# Tuning an antibody against a recombinase zinc beta ribbon domain-containing protein

Target, from an Actinomycetota bacterium: MNRNYMELKLKKLTSHLARLVYGGNYIRGNAVTMKRVCGNPRCRCATQDKKHISLYLCRKQQGKTTMTYVPARLEEDIQKKIANYHRIKDMLEKVSELNYKDLKLSKDTKENV

Starting antibody Fv: VH: EVQLVQSGAEVKKPGSSVKVSCKASGGIFSIYAFSWVRQAPGQGLEWMGGIDIYSGSTNYAQKFQGRVTITADESTSTAYMELSSLRSEDTAVYYCARKDFSYGAFDIWGQGTLVTVSS VL: NFMLTQPHSVSESPGKTVTISCTRSSGDNDGFLVYWYQQRPGSAPTTVIYRFNNRASGVPDRFSGSIDSSSNSASLTISGLKTEDEADYYCQSNDLIDDISVFGGGTKLTVL

Modelled complex:
Amino acid sequence: MNRNYMELKLKKLTSHLARLVYGGNYIRGNAVTMKRVCGNPRCRCATQDKKHISLYLCRKQQGKTTMTYVPARLEEDIQKKIANYHRIKDMLEKVSELNYKDLKLSKDTKENV
Amino acid sequence: EVQLVQSGAEVKKPGSSVKVSCKASGGIFSIYAFSWVRQAPGQGLEWMGGIDIYSGSTNYAQKFQGRVTITADESTSTAYMELSSLRSEDTAVYYCARKDFSYGAFDIWGQGTLVTVSS
Amino acid sequence: NFMLTQPHSVSESPGKTVTISCTRSSGDNDGFLVYWYQQRPGSAPTTVIYRFNNRASGVPDRFSGSIDSSSNSASLTISGLKTEDEADYYCQSNDLIDDISVFGGGTKLTVL
């Protein structure tokens, strides 16, 4: 991998990253689905093994895991926000990796003089 | 319940092209990435390429660069893989798989599509 | 660009423990994130381990994963082997910069 390729890739990544960050449409966490029995003995989830499927936002804060119920009307919005946060994280890792490779190239060039 | 249902088996002649479909039901199509993974008879899994539906970005394995095209149609929640200039060594089962952004795994797989290339 | 190398086959008796290795050929990439898949004959693969040591939903706790970044290697360990564990096992990792995925060659597990 040469420096021109890395430089071009870095510019594209940082441009995309900036748009995602300034858009502000992200949330840290993971989407978790749970099949639950509602507690009503006459409900089909208890009598016919048809469990309710619910979405939760799972977050870890200060060593504690929290599970926040996500109503059906908000599921699409919340999942989009979760996906955007993971994209931001992935792009930060790529930027960091490109800068690390540049460091390795700079170190090797000077050492070989 | 999320499912990936692929198009049926195909028999092709060398030099032709094949286009395999992968229809997602359940879930939100637009937030995922989908990949195509093939398996020749008695062989291992081979990643061909993928598409991030949100961005439309595609990436391909170097081996298939120039022969494979991966597309998607959000209105039908369907991903496609087209492989051109077919050879007998392209005979394989072709899987589509969805990548979960939360965990990064290929958690949902299609049933596979057998493509046979013979003269 | 890297390759993932797995042993072609491993075998062990029921109740015993087996370890399947996955070695990355070269690794300038930070963080060796490894995923493990199980494939039974005639079926599509299913996820066993994600992000080197997390079990997928429904996977027994006798399945575990580990990583050794200094040797560019990962391992899938199955304890208390059962005949139902007989399958092909694949490791998978990604090239972060180019957004490509790489599978290992697969390991056939036989439970004697």

The site is mostly helical and rich in charged side chains. VH starts out against target residues E76, Q79, K80 and R87, while VL meets Y5, K9 and the stretch around K94. Antibody residues always carry a VH or VL label here, and unlabelled ones belong to the target. Numbering is sequential along each chain.

Every structure and outcome below is a model's prediction, with no experiment behind it.

## Trial 1: VH S55F + VL D98E

Problem: VH S55, in CDR-H2, has no stable contact, and VL D98, in CDR-L3, hydrogen-bonds to Y5. What do larger side chains do?

Solution: The variant outperforms the start in silico and becomes the current lead. VH F55 settles against H16, R19, L20 and M91, VH Y54 gains L20, and VL E98 adds packing to its Y5 bond. Covering a partly hydrophobic patch plausibly helps, though either mutation could contribute.

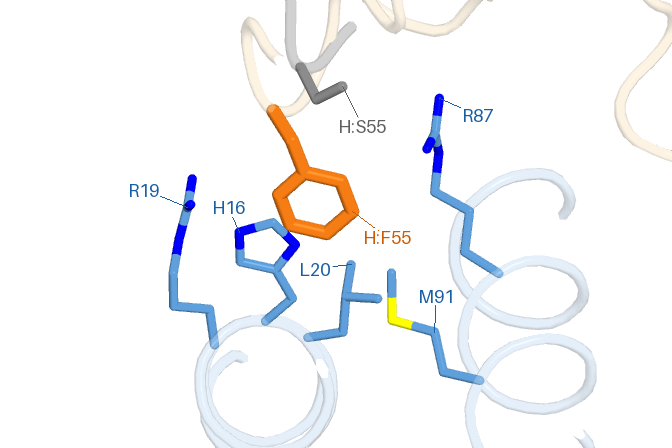
VH S55F beside H16, R19, L20 and M91, with the old side chain gray, the new one orange and target residues blue. The close-ups each come from a single predicted structure, whose polar contacts are dashed; the description keeps to bonds found in a majority of the models.

## Trial 2: VH Y54F + VH S57G + VH S102G

Problem: VH Y54 rests on L20 and R87, VH S57 grazes K12, and VH S102, in CDR-H3, meets H86. What if all three lose their hydroxyls?

Solution: The design ranks far lower, and the model cannot place it reliably. Two new glycines may loosen the loops, but there are no contacts to check.

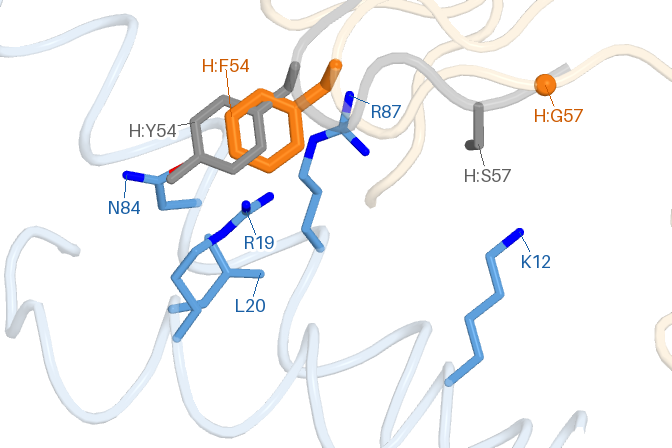
VH Y54F + VH S57G near K12, L20 and R87.

## Trial 3: VH Y54G + VL L96D

Problem: VH Y54 lies against L20 and R87, and VL L96 against K94. How do glycine and aspartate compare?

Solution: The pair is predicted to weaken binding. VH G54 loses L20 and only brushes R87. VL D96 keeps K94, but neighboring VL I97 leaves E97. Lost packing may outweigh new polar links to R87 and K104 elsewhere.

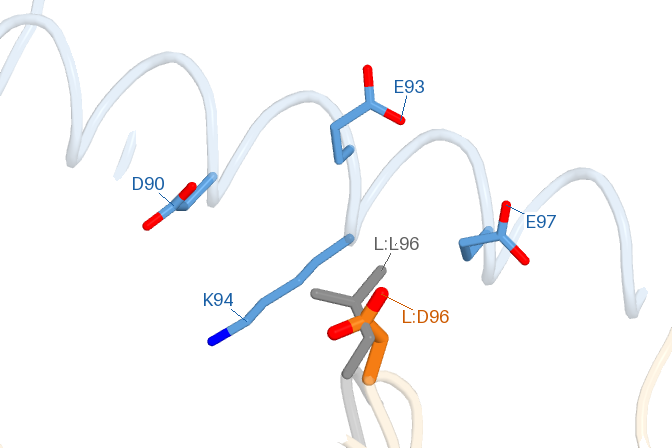
VL L96D among D90, E93, K94 and E97.

## Trial 4: VH S102L + VL D28K

Problem: VH S102 touches H86, while VL D28, in CDR-L1, skims K101. What follows from added bulk and a reversed charge?

Solution: This variant underperforms in silico. VH L102 reaches N30 as well as H86, but VH I31 loses Q79 and VL K28 finds no lasting partner. Leucine may nudge the pose, or K101 may repel the lysine.

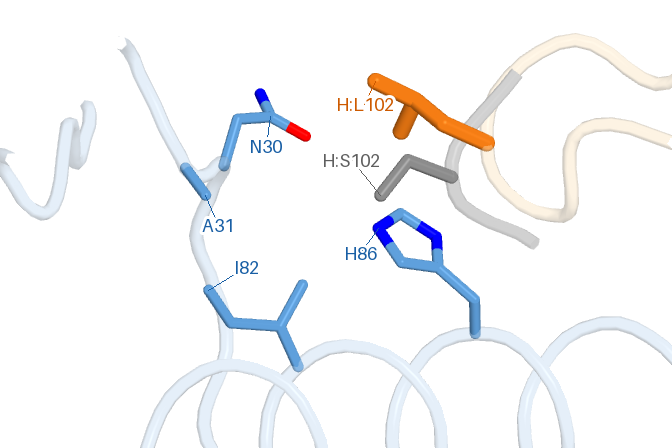
VH S102L with N30, I82 and H86.

## Trial 5: VH S57E + VL I97E

Problem: VH S57 grazes K12. VL I97 contacts E97 and L98 and has a backbone hydrogen bond with K9. How do glutamates fare near these lysines?

Solution: The ranking is about level, and the current lead stays. Salt bridges form with K12, K101 and, through VL D99, K9. However, packing against E97 and L98 disappears, as does the Y5 hydrogen bond. Exposed charges are already well hydrated, so pairing them may only offset those losses.

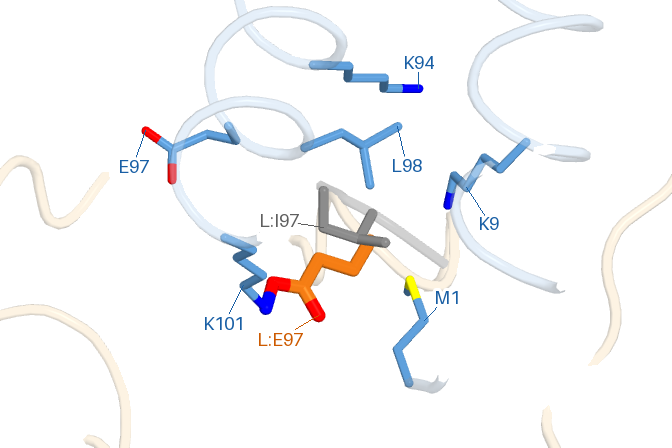
VL I97E near M1, K9, L98 and K101.

## Trial 6: VH I31S + VH F55D + VL E98D

Problem: VH I31, in CDR-H1, sits against Q79, K80 and A83. VH F55 covers the L20 patch, and VL E98 bonds to Y5. What happens with smaller, polar residues?

Solution: By the model, binding becomes far less likely. VH S31 retains only a backbone bond with R87, VH D55 contacts just H16, and VL D98 keeps the Y5 bond. Stripping nonpolar contact from two places is the likely cost.

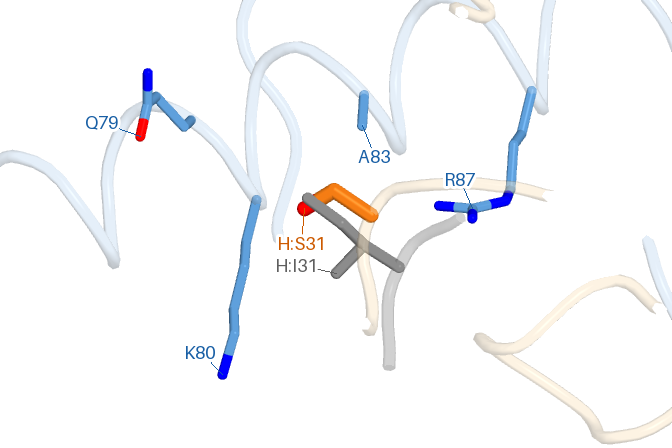
VH I31S beside Q79, K80, A83 and R87.

## Trial 7: VH D52Y + VH Y54R + VH S102T

Problem: VH D52 forms a salt bridge with R87, VH Y54 leans on R87 and L20, and VH S102 meets H86. What does rewriting this cluster do?

Solution: It ranks far below the current lead, with no dependable binding pose. Removing R87's acidic partner while adding a positive charge nearby could be responsible, though that rests on chemistry alone.

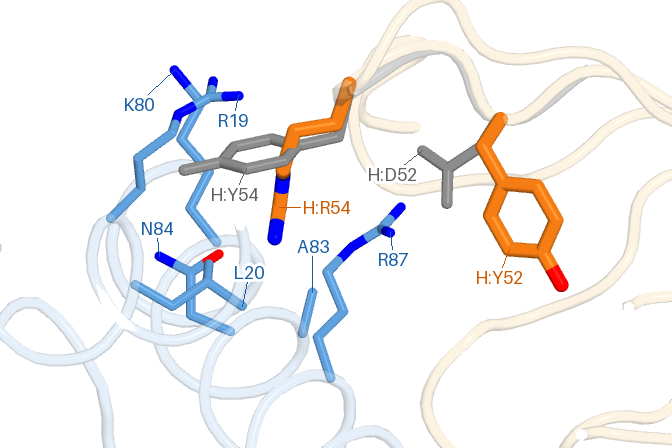
VH D52Y + VH Y54R, laid onto the current lead's pose, near L20, N84 and R87.

## Trial 8: VH I28K + VH Y54W

Problem: VH I28, in CDR-H1, touches E76 and Q79, and VH Y54 touches L20 and R87. How do lysine and a larger ring fit?

Solution: Predicted binding weakens. Both replacements keep the same partners, with no salt bridge to E76, while VH I31 loses A83. That hints at a small displacement, but the contacts explain little.

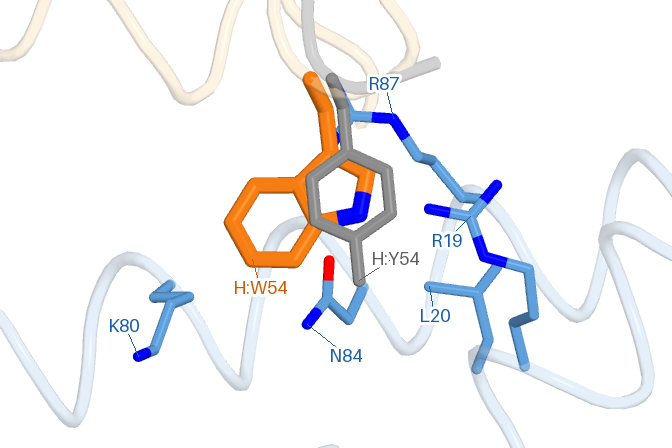
VH Y54W with R19, L20, N84 and R87.

## Trial 9: VH F101H + VL E98Y + VL D99Q

Problem: VH F101, in CDR-H3, lies against I82 and A83. VL E98 bonds to Y5, and VL D99 forms a salt bridge with K94. What if the ring turns polar and both acids turn neutral?

Solution: The variant underperforms badly in silico and yields no trustworthy pose. Losing the charge pair or the hydrophobic ring may matter, but the effects cannot be separated.

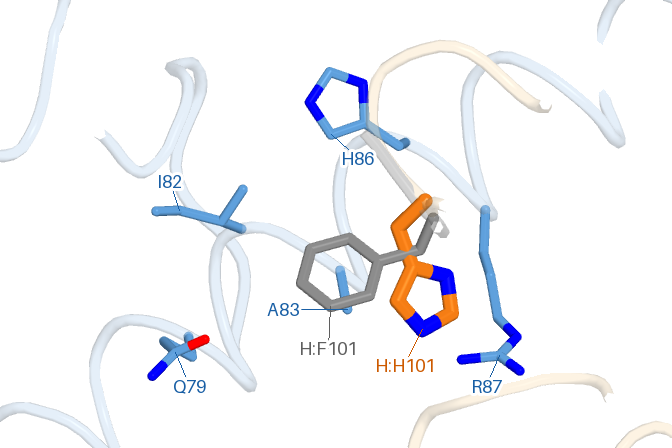
VH F101H near I82, A83, H86 and R87.

## Trial 10: VH F55V + VH S102L

Problem: VH F55 spans H16, R19, L20 and M91, and VH S102 contacts H86. What comes of shrinking one and enlarging the other?

Solution: The design ranks much lower. VH V55 reaches only H16, VH L102 keeps H86, and VH I31 again loses Q79. Trial 4 shares the leucine and falls less, suggesting that valine is too short for the patch.

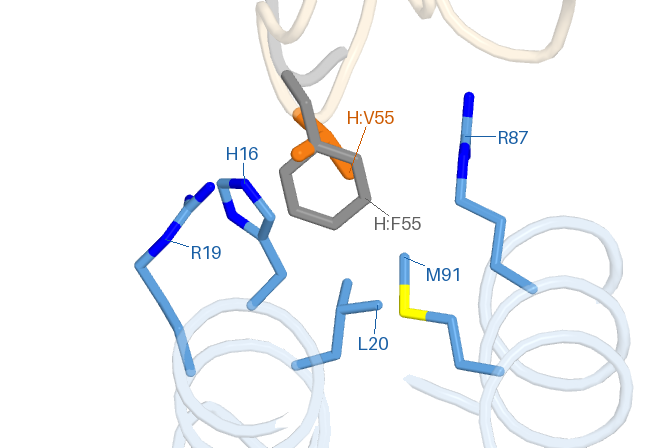
VH F55V beside H16, R19, L20 and M91.

## Trial 11: VH F55D + VL E98D

Problem: VH F55 covers the L20 patch, and VL E98 engages Y5. How do two aspartates perform with VH I31 left intact?

Solution: The model rates this design less likely to bind. VL D98 holds the Y5 bond, but VH D55 offers only a hydrogen bond to H16, probably a poor exchange for the ring's packing. Trial 6 differs only by VH I31S and drops further, which supports keeping that isoleucine.

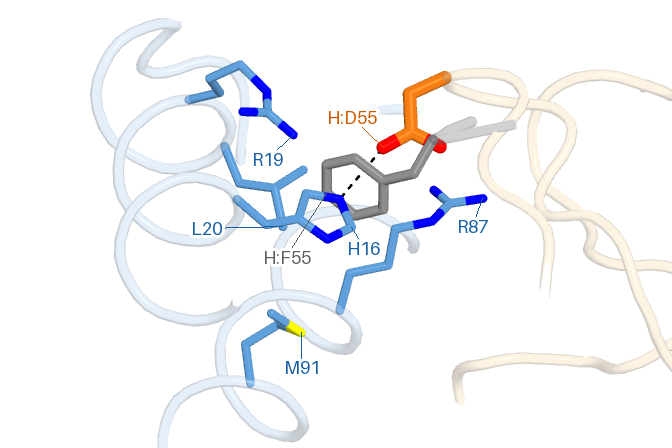
VH F55D with H16, R19, L20 and M91.

## Trial 12: VH I28Q + VH F55Y

Problem: VH I28 rests on E76 and Q79, and VH F55 on the L20 patch. What do added hydrogen-bonding groups bring?

Solution: They are predicted to weaken binding sharply. VH Q28 keeps its partners and gains a hydrogen bond to Q79, while VH Y55 retains L20 and M91 but loses H16 and R19. The hydroxyl may force the ring to shift.

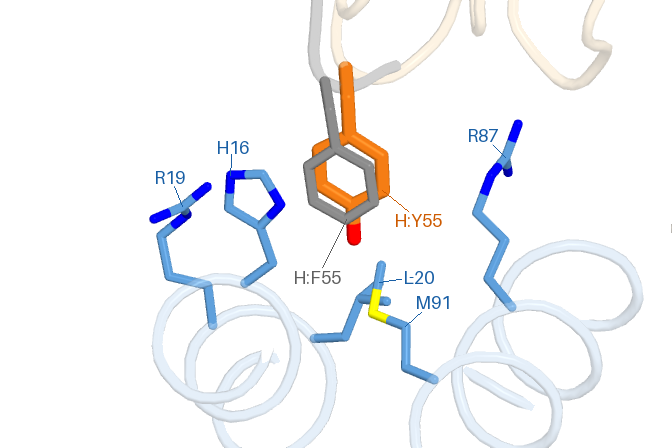
VH F55Y among H16, R19, L20 and M91.

## Trial 13: VH Y54I + VL E98D + VL S101A

Problem: VH Y54 contacts L20 and R87, VL E98 engages Y5, and VL S101 has no regular partner. What does trimming all three do?

Solution: The variant ranks higher, and all three mutations enter the current lead. VH I54 stays against R87 and makes a backbone hydrogen bond with R19, while VH S30 gains one with R87. VL D98 still bonds to Y5, and VL A101 stays off the target. Isoleucine may let the VH loops seat better, though its effect is not isolated.

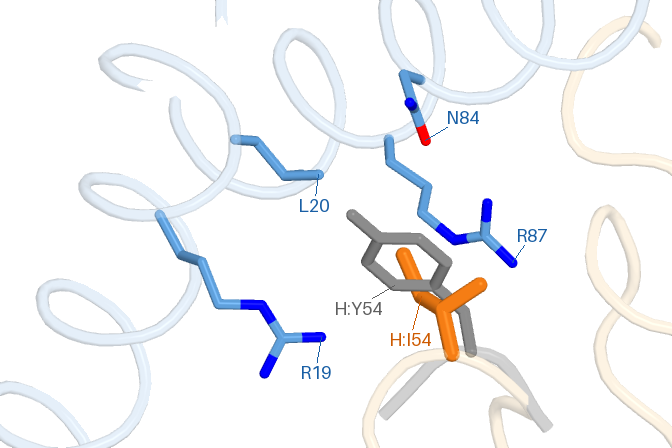
VH Y54I near R19, L20, N84 and R87.

## Trial 14: VH I53P + VL D98E

Problem: VH I53, in CDR-H2, makes no persistent contact, and VL D98 bonds to Y5. How do proline and a longer acid fare?

Solution: Together they are predicted to strengthen binding, and both carry forward. VH P53 remains off the target, and VL E98 keeps the Y5 bond. Elsewhere, VL D28 loses its salt bridge with K101, and VL D30 no longer sits near the like-charged E97. Less repulsion or a stiffer CDR-H2 might help, but the contacts do not settle it.

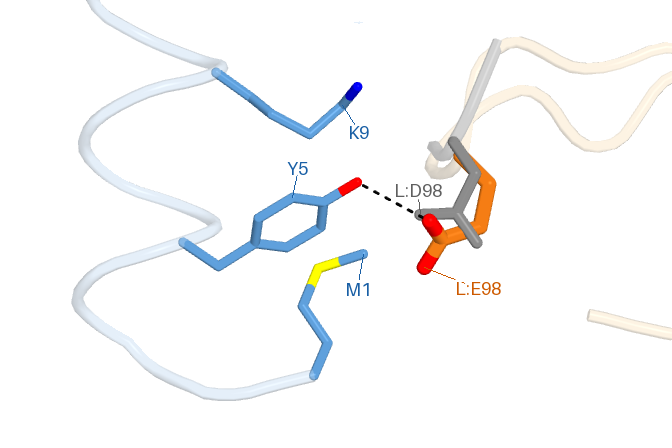
VL D98E beside M1, Y5 and K9.

## Trial 15: VH T58G + VL E98I

Problem: VH T58, in CDR-H2, brushes K12, and VL E98 bonds to Y5. What if both polar side chains go?

Solution: Predicted binding is essentially unchanged, so the current lead stands. VL I98 trades Y5 for packing against M1, VL I97 loses its K9 bond, and VH G58 still skims K12. Hydrogen bonds gained from VH I54 to R19 and VH S57 to K12 may compensate.

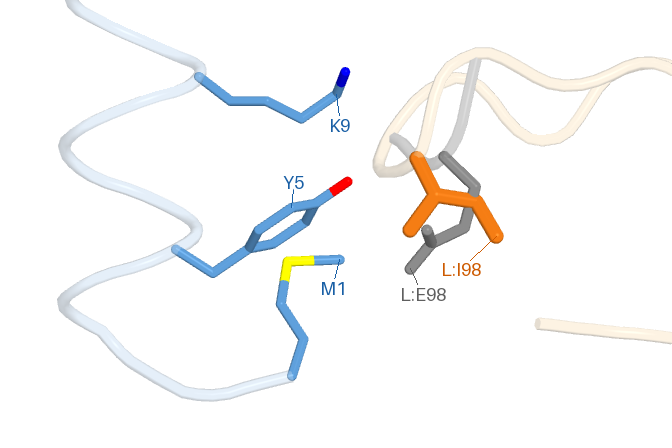
VL E98I with M1, Y5 and K9.

## Trial 16: VH F55L + VH T58I

Problem: VH F55 spans H16, R19, L20 and M91, while VH T58 grazes K12. How do two aliphatic residues compare?

Solution: The variant falls far down the ranking. VH L55 keeps only L20 and M91, and VH I58 has no stable contact. Leucine suits the nonpolar residues but seems to lack the breadth to reach H16 and R19 too.

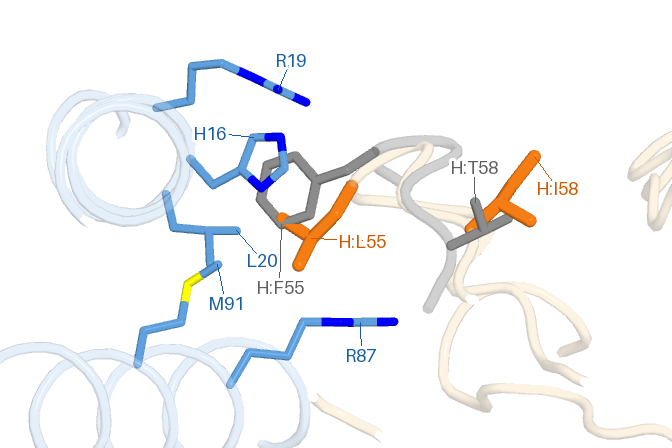
VH F55L + VH T58I, shown with H16, R19, L20 and M91.

## The final design

The best design comes from trial 14 and ranks far above the start. It carries VH I53P + VH Y54I + VH S55F + VL D98E + VL S101A.

Final sequence: VH: EVQLVQSGAEVKKPGSSVKVSCKASGGIFSIYAFSWVRQAPGQGLEWMGGIDPIFGSTNYAQKFQGRVTITADESTSTAYMELSSLRSEDTAVYYCARKDFSYGAFDIWGQGTLVTVSS VL: NFMLTQPHSVSESPGKTVTISCTRSSGDNDGFLVYWYQQRPGSAPTTVIYRFNNRASGVPDRFSGSIDSSSNSASLTISGLKTEDEADYYCQSNDLIEDIAVFGGGTKLTVL

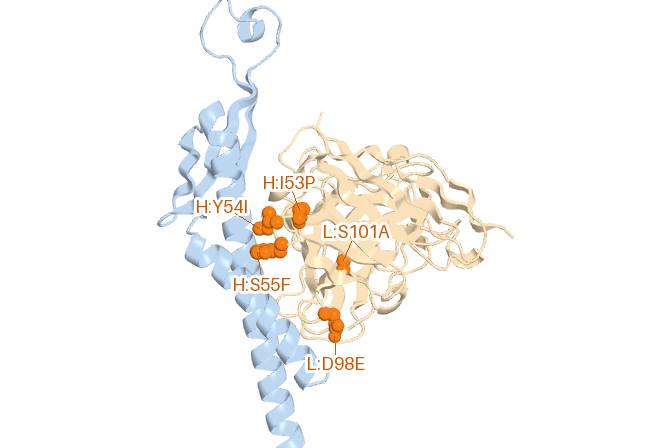
The final complex, with the target pale blue, the antibody pale orange and side chains that differ from the start as orange spheres.

## What this target wants

Because mutations come in groups, single-position preferences are inferences. The predictions most clearly favor phenylalanine at VH 55, covering H16, R19, L20 and M91. Around R87, they favor an acid at VH 52 and hydrophobic support from VH I54 and VH F101, with proline at VH 53 and a small serine at VH 102 facing H86. VH I28 and VH I31 supply packing from E76 to A83.

In CDR-L3, the favored design combines nonpolar VL L96 and VL I97 with an acid at VL 99 for K94. VL 98 looks more tolerant: it holds glutamate in the final design, but aspartate and isoleucine also appear in well-ranked variants.

The predictions argue against shrinking VH 55 or making it polar, putting serine at VH 31, and removing the acids that face R87 and K94. Extra polar contacts bring no predicted gain when they cost these hydrophobic anchors their packing.